Mutational analysis of a minibinder against [ribosomal protein bS18]-alanine N-acetyltransferase

The target was [ribosomal protein bS18]-alanine N-acetyltransferase from Actinomycetota, or possibly one domain of it.

Target sequence: MMAQQVRPMRWWDIESVMAIEEPIFGATAWSAGQFWGELARANRVYVVIDDDEGVAAYAGVLIRPPTGDIQTIAVAPRARRRGMAAAMLDHLLAMAESAGCREVLLEVRADSDDAIALYQSHGFEVIARRSGYYGPGLDALIMRHGGSSREK

Starting binder, 65 residues: DEEYLRKKALELLSEFIKENPTIKVKRFKIGFVPDDELNTITIIVGVETEDGEAPLLVEEVPAQR

Here is the predicted structure of the unmutated complex.
């Protein structure tokens, strides 16, 4: 199995990222401008993984210690089941920890069973539910990684 | 106005070149990112340098409409 190399997202990757983003997220897809904006702002880490067809996966985290926030994570359908999402999650969690974060949060559709299972397998747990976050009847789960069982 | 936004983008690039005389620019691309809630437009110039760096030059302006 070829090594999966997580690398920084560059502005020239955005066109390839959009080709993955739009089919996966449809009406909730980010625009190219949103990715440009994320790359232009400090306190973010955006990464991609390439395969032999080009950009195959991407993810990003907002780092505001003591908390990080996974902004997006996606894998092209052709590249699924190769551990790419897991590799990017591990990388972003390490970056957030290195920057002083004690926890990482994310929002995920409550009906996205596969995504929830992935996050749970990486130490995320559900801590809240937001009614209608993505639209009527489309709830979000708030999930959290880190924050050992120690009390403040 | 597109003409105003493009002029501002080129001014960003020009200032970058002036302030970084030893950097060779390989290519660049200009983007405009509106924010209807803030009534602003963010002007972004993506630069690729000859040594493979990817700086982004950024200015936020009022949307003026």
């Amino acid at each position: 199995m070829m090594a999966q190399q997580v690398r920084p997202m560059r502005w020239w990757d955005i066109e390839s990222v959009m080709a993955i983003e739009e089919p996966i997220f449809g009406a909730t897809a980010w625009s190219a401008g949103q990715f440009w904006g994320e790359l232009a702002r400090a306190n973010r880490v955006y990464v991609v993984i390439d395969d032999d067809e080009g950009v195959a996966a991407y993810a990003g985290v907002l780092i505001r210690p003591p908390t990080g926030d996974i902004q997006t994570i996606a894998v092209a359908p052709r590249a699924r089941r190769r551990g790419m999402a897991a590799a990017m999650l591990d990388h972003l969690l390490a970056m957030a920890e290195s920057a002083g974060c004690r926890e990482v949060l994310l929002e995920v559709r409550a009906d996205s069973d596969d995504a929830i299972a992935l996050y749970q397998s990486h130490g995320f747990e559900v801590i809240a539910r937001r009614s209608g976050y993505y639209g009527p009847g489309l709830d979000a789960l708030i999930m959290r990684h880190g924050g050992s069982s120690r009390e403040k | 106005d597109e003409e105003y936004l493009r002029k501002k983008a080129l001014e960003l690039l020009s200032e970058f070149i002036k302030e970084n005389p030893t950097i060779k620019v390989k290519r660049f691309k200009i983007g405009f990112v509106p924010d209807d809630e803030l009534n602003t437009i963010t002007i972004i110039v993506g630069v690729e340098t000859e040594d493979g760096e990817a700086p982004l030059l950024v200015e936020e302006v009022p949307a003026q409409r």

The site comprised the target's helical residues W11, W12, G33, W36, G37, L39 and A40 and its loop residues M9 and R10. The binder faced this largely nonpolar surface with three strands: the first carried R27, K29 and V33, the second I44 and E48, and the third L56. All structures and outcomes were computed, and none was measured in an assay. Each variant was made from, and compared with, the best design so far, termed the incumbent, which was replaced only by a predicted improvement. Mutations always refer to the binder.

(1) D1N/E48M changed a loop residue without steady target contact and a glutamate lying against target W12. The variant was predicted to perform about like the incumbent. M48 reached target W11 as well as W12, and binder E53 gained a hydrogen bond to W11, but binder L56 lost target L39. These changes may have offset one another.

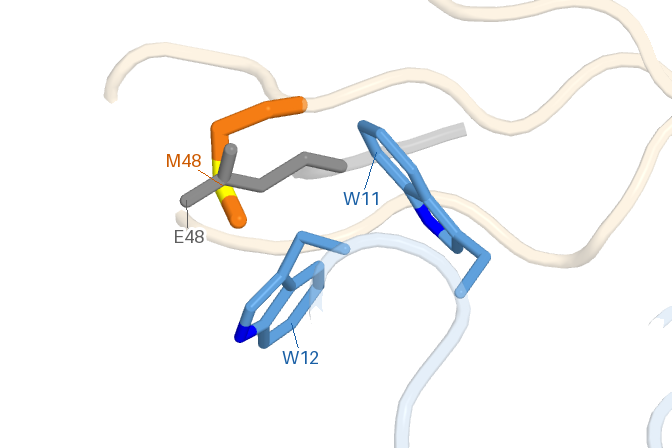
E48M beside target W11 and W12, with the old side chain gray, the new one orange and target residues blue. Throughout, dashed lines are the polar contacts of just the one model drawn; the text follows the consensus of the predictions, so the two can differ.

(2) K29Y/G52Q replaced a lysine that touched target W11 and W36 and paired with target E15, along with a third-strand glycine lacking steady contact. The modelled interaction became far weaker, and the binder could not be placed reliably. Loss of the salt bridge or crowding by tyrosine might have been responsible, although G52Q could not be excluded.

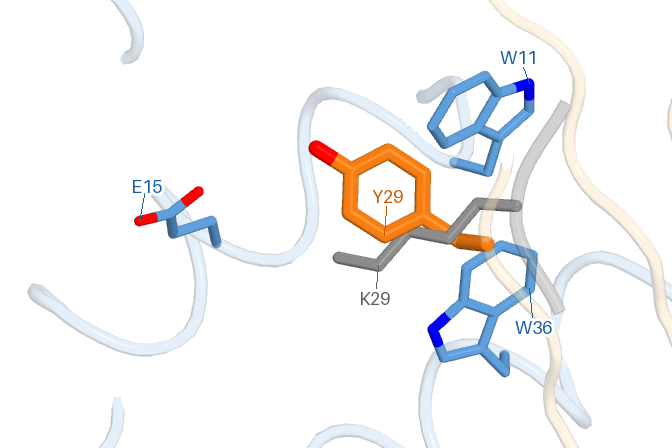
K29Y with target W11, E15 and W36.

(3) R27E/L56G altered an arginine resting on target W11 and W12 and a leucine contacting target W11, L39 and A40. Carrying both, the binder was severely impaired in predicted binding, with no dependable pose. Glycine removed a hydrophobic side chain while glutamate reversed a charge, and either could have undermined the interface.

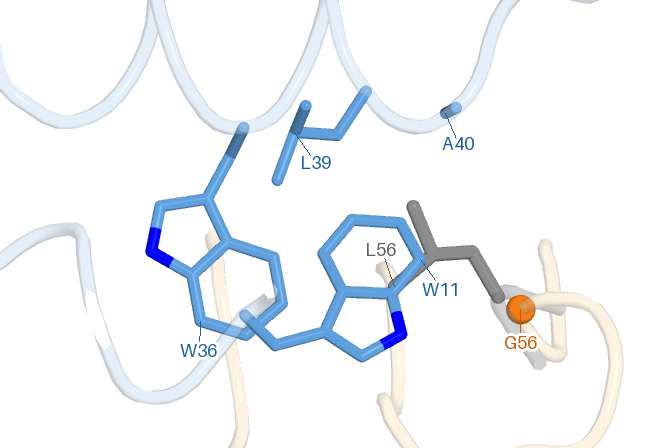
L56G with target W11, W36, L39 and A40.

(4) L56Q/V58I changed the same leucine and a nearby valine that grazed target A40. In the prediction, this variant fell far below the incumbent, and its placement was uncertain. A polar amide probably suited the nonpolar patch poorly, though the conservative V58I was not examined separately.

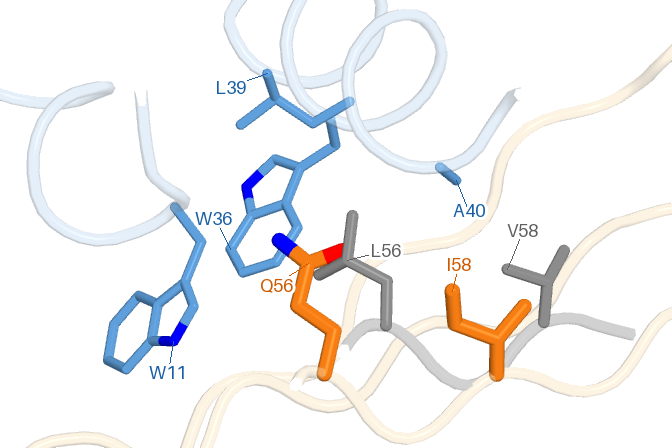
L56Q/V58I with target W11, W36, L39 and A40.

(5) G46R/L56R put arginines in place of that leucine and a second-strand glycine marginally touching target W11 and W36. The computed interaction was much weaker, and no trustworthy arrangement emerged. Long, charged side chains would be hard to bury here. All three replacements of L56 had fared badly, suggesting a need for its hydrophobic bulk, although each came with another mutation.

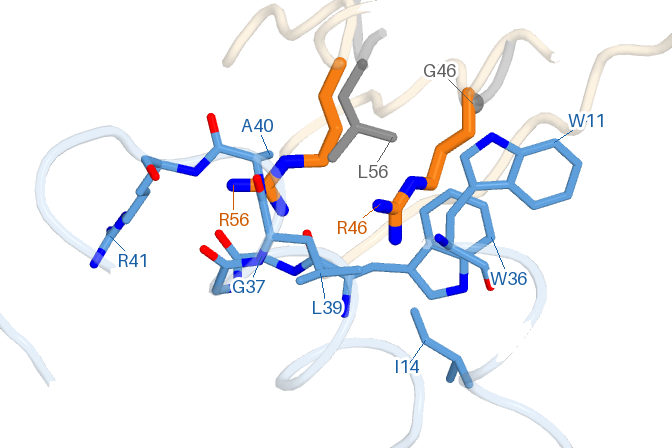
G46R/L56R laid onto the earlier design's pose, with target W11, I14, W36, G37, E38, L39, A40 and R41.

(6) I30V/R65Q changed a first-strand residue and the terminal loop residue, neither in steady contact with the target. Predicted binding improved, and the variant became the incumbent. V30 only brushed target W36 and Q65 made no steady contact, so the contacts did not explain the gain.

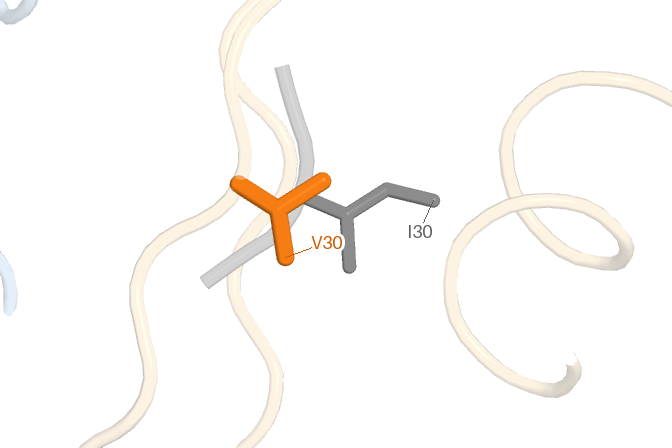
I30V, with no target residue close enough to be drawn.

(7) E48R reversed the charge of the second-strand residue lying against target W12. The binder was predicted to underperform the incumbent. R48 kept that contact, but binder R27 lost its own with W12, perhaps because the two arginines repelled each other or competed for the ring in this background.

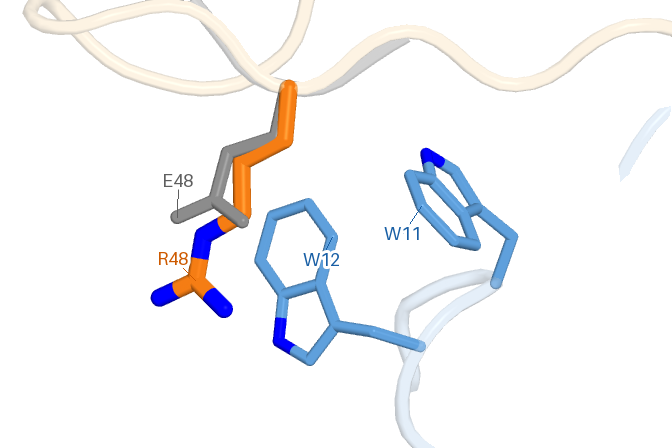
E48R with target W11 and W12.

(8) A54Q lengthened a third-strand alanine that had no persistent target contact. The mutation made the modelled interaction far weaker and left the binding mode unresolved. Glutamine was apparently hard to accommodate in this incumbent, but there were no reliable contacts to show why.

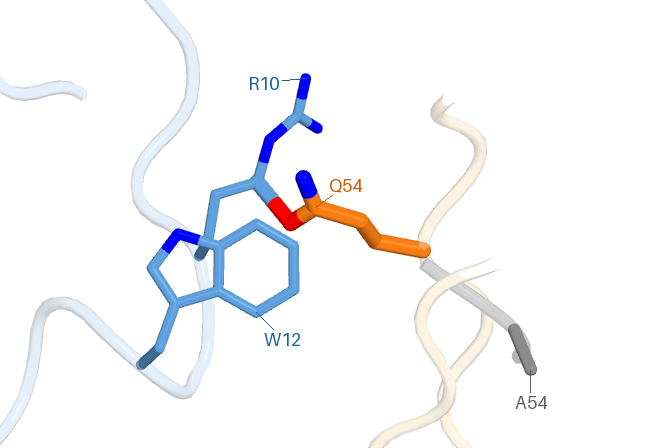
A54Q with target R10 and W12.

(9) E48R/E53I combined the charge reversal beside target W12 with replacement of a third-strand glutamate that touched target R10, W11 and W12 and formed a salt bridge with R10. Predicted binding was greatly impaired. I53 made no steady contact, and binder R27 again lost W12. Binder R48, A54 and L56 gained target W11, W12 and W36, respectively, and binder V47 formed a backbone hydrogen bond to W11. The loss of the E53 interactions may have outweighed these additions.

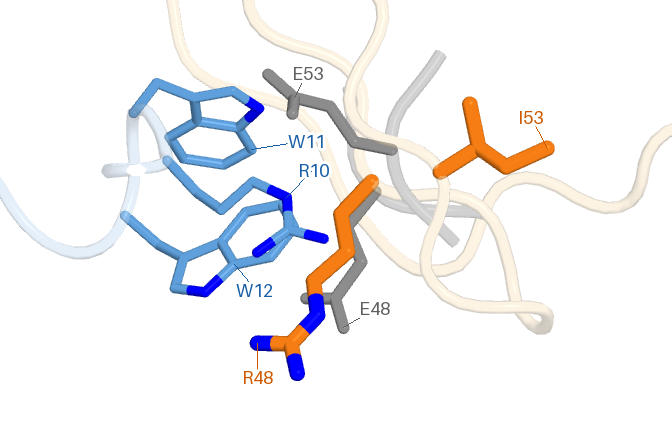
E48R/E53I with target R10, W11 and W12.

(10) G31A added a methyl group to a first-strand glycine that scarcely reached target W36. The variant outperformed the incumbent in the prediction and replaced it. A31 now sat against W36, probably filling a small gap beside the indole ring. Alanine may also have steadied the strand by limiting backbone flexibility.

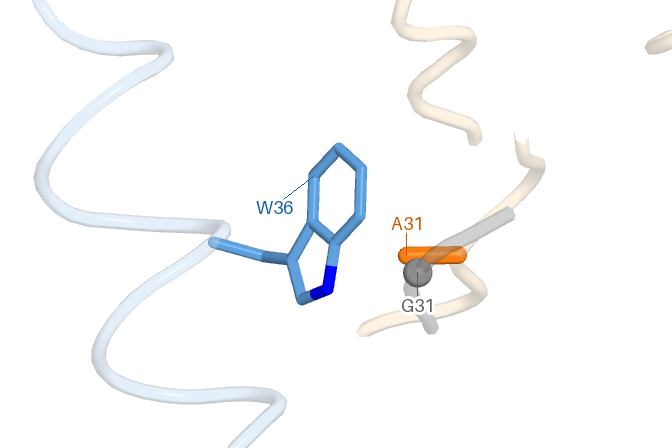
G31A with target W36.

(11) R27Q/I44L changed an arginine then touching target W11 and an isoleucine spanning target W36 and A40. The computed interaction was weaker. Q27 retained W11, whereas L44 kept W36 but lost A40, and binder L56 gained W36. The branching of isoleucine may have fitted the strand and the target helix better, although the lost charge at position 27 could also have mattered.

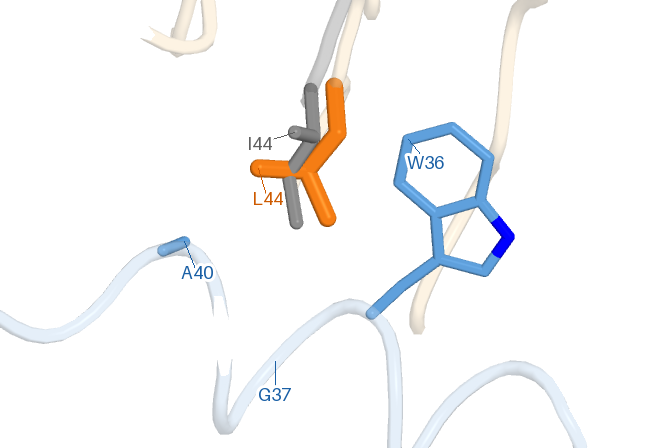
I44L with target W36, G37 and A40.

(12) A31V/E48R enlarged the alanine on target W36 and reversed the charge of the glutamate on target W12. With this pair, the binder was improved in predicted binding, and both mutations were carried forward. V31 stayed on W36, R48 covered target W11 and W12, and binder V47 gained a backbone hydrogen bond to W11. Binder A54 met target R10 and W12, while binder E53 ceased to lie against R10, W11 and W12. Because E48R alone had been unfavorable, better filling by valine was a plausible cause, but that earlier comparison had glycine at position 31, and the mutations may have cooperated.

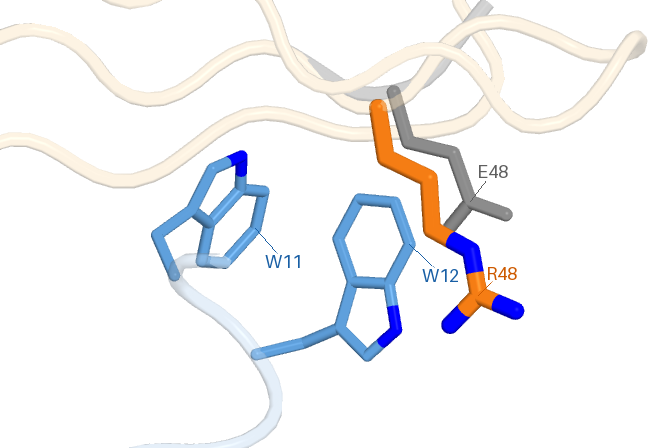
E48R with target W11 and W12.

(13) V31A/A54Q shortened the valine on target W36 and extended the alanine now touching target R10 and W12. The variant was predicted to underperform the incumbent by a wide margin. Both positions kept their partners, but binder V58 lost target A40. Reduced bulk against W36 may have loosened the fit, though its effect was not separated from that of the glutamine.

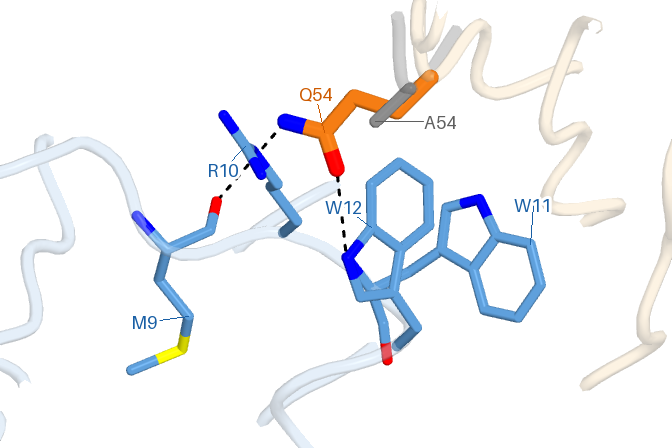
A54Q with target M9, R10, W11 and W12.

(14) V47I/R48K altered the valine whose backbone bonded to target W11 and the arginine covering target W11 and W12. Together they weakened the modelled interaction. I47 lacked the hydrogen bond and only skimmed both tryptophans, while K48 retained just W12. Binder A54 lost target R10 and W12, and binder L56 lost target W36. A regained salt bridge between binder K29 and target E15 apparently did not compensate.

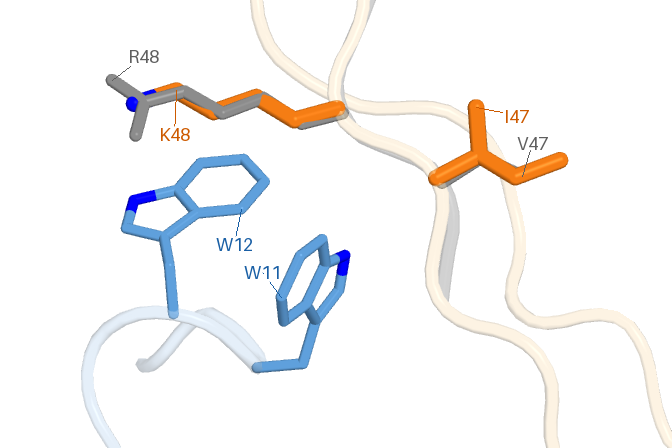
V47I/R48K with target W11 and W12.

(15) A54Q/P55F replaced the alanine against target R10 and W12 and the adjacent proline, which lightly touched target W11. Predicted binding improved, and this variant became the incumbent. Q54 contacted R10, W11 and W12 and hydrogen-bonded to the W11 backbone, whereas F55 remained peripheral. Since A54Q had appeared in two much poorer variants, removing proline may have freed the third strand to position the amide. P55F was not examined alone.

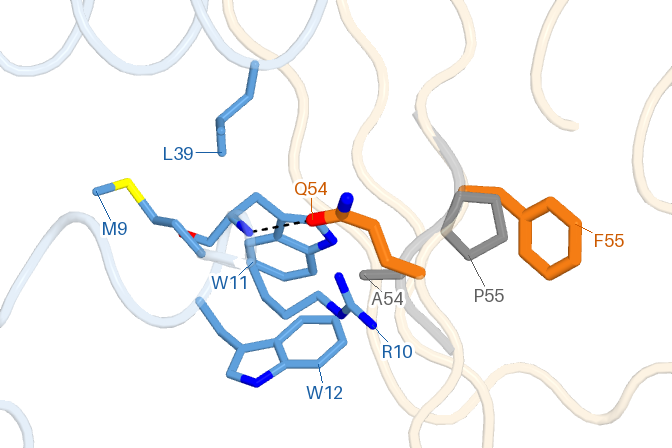
A54Q/P55F with target M9, R10, W11, W12 and L39.

(16) R48L exchanged the arginine on target W11 and W12 for an uncharged, aliphatic residue. The binder's computed performance was about that of the incumbent, so arginine was retained. L48 touched both tryptophans, suggesting that nonpolar coverage of the rings mattered more than positive charge in this background.

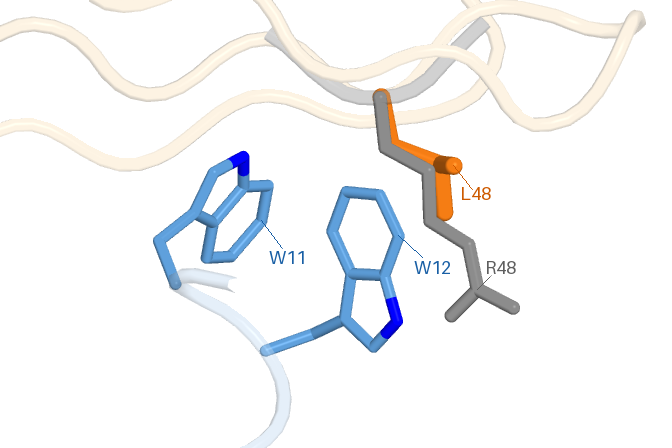
R48L with target W11 and W12.

(17) V47W placed a large aromatic residue at the position whose backbone bonded to target W11. The interaction was predicted to be weaker. The hydrogen bond persisted, leaving the decline unexplained by contacts; the small, branched valine may simply have suited the binder's sheet better.

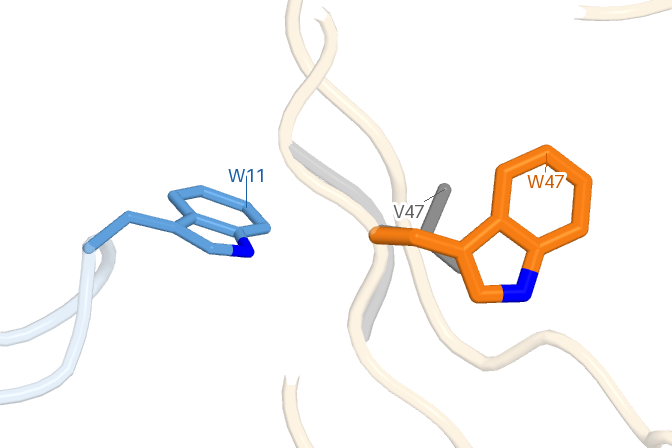
V47W with target W11.

(18) I44P substituted proline for the second-strand isoleucine on target W36 and A40. Modelled binding was impaired relative to the incumbent. P44 kept both contacts, and binder D35 gained a salt bridge with target R41. Proline lacks a backbone amide hydrogen and may have disturbed strand pairing.

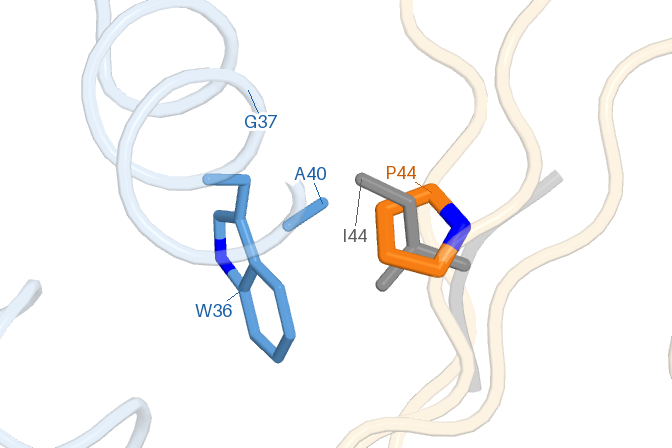
I44P with target W36, G37 and A40.

(19) V31L/R48W introduced bulkier residues for the valine on target W36 and the arginine on target W11 and W12. The variant fell far short of the incumbent in the prediction. Both positions kept their partners, but binder V33 lost target G33. Excess bulk at either position might have lifted the sheet away from the target helix.

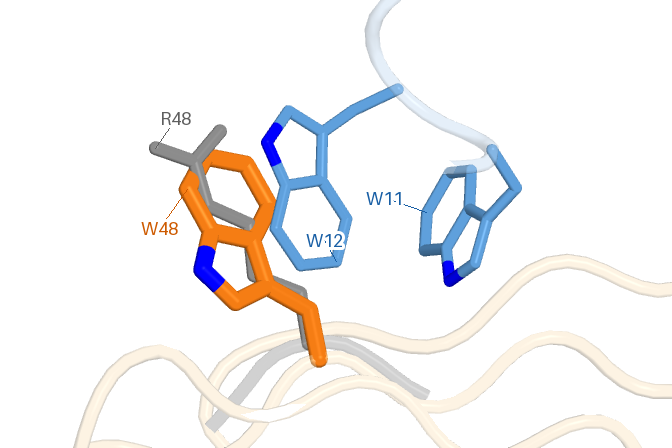
R48W with target W11 and W12.

The best design overall was variant 15, which carried I30V/G31V/E48R/A54Q/P55F/R65Q relative to the start. It was predicted to bind far better than the starting binder, and its interface was modelled with confidence.

Final sequence: DEEYLRKKALELLSEFIKENPTIKVKRFKVVFVPDDELNTITIIVGVRTEDGEQFLLVEEVPAQQ

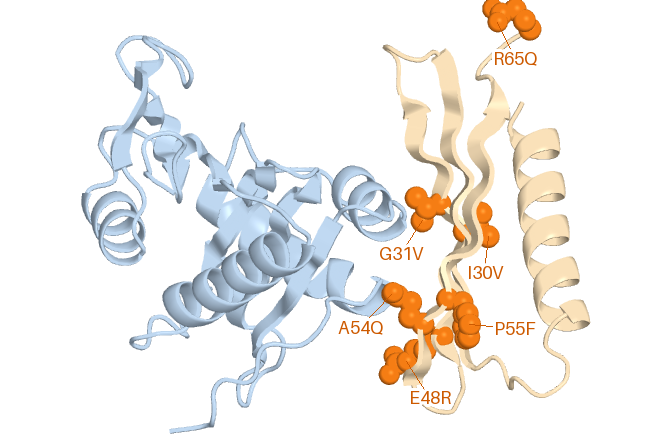
The whole final complex, with the target pale blue, the binder pale orange and side chains that differ from the start as orange spheres.

The predictions favored a sheet that closely covered target W11, W12 and W36. Around target W36, L39 and A40, they favored medium-sized aliphatic side chains: binder V31 on W36, I44 on W36 and A40, L56 on W36 and L39 as well as W11, and V58 on A40, with V33 over target G33. Around target W11, the preferred design used the long side chains of binder R27, K29 and R48, although leucine served about equally at position 48. Hydrogen bonds to W11 came from the backbone of binder V47 and from binder Q54, which was favored only alongside F55.

The predictions disfavored proline at binder position 44 and larger residues at 47. With less certainty, because the mutations came in pairs, they also argued against glycine or polar residues at 56, leucine at 44, replacement of R27 or K29, and added bulk at 31 and 48 together. Preferences at positions 48 and 54 depended on the surrounding sequence, so an outcome there in one background was a poor guide to the next.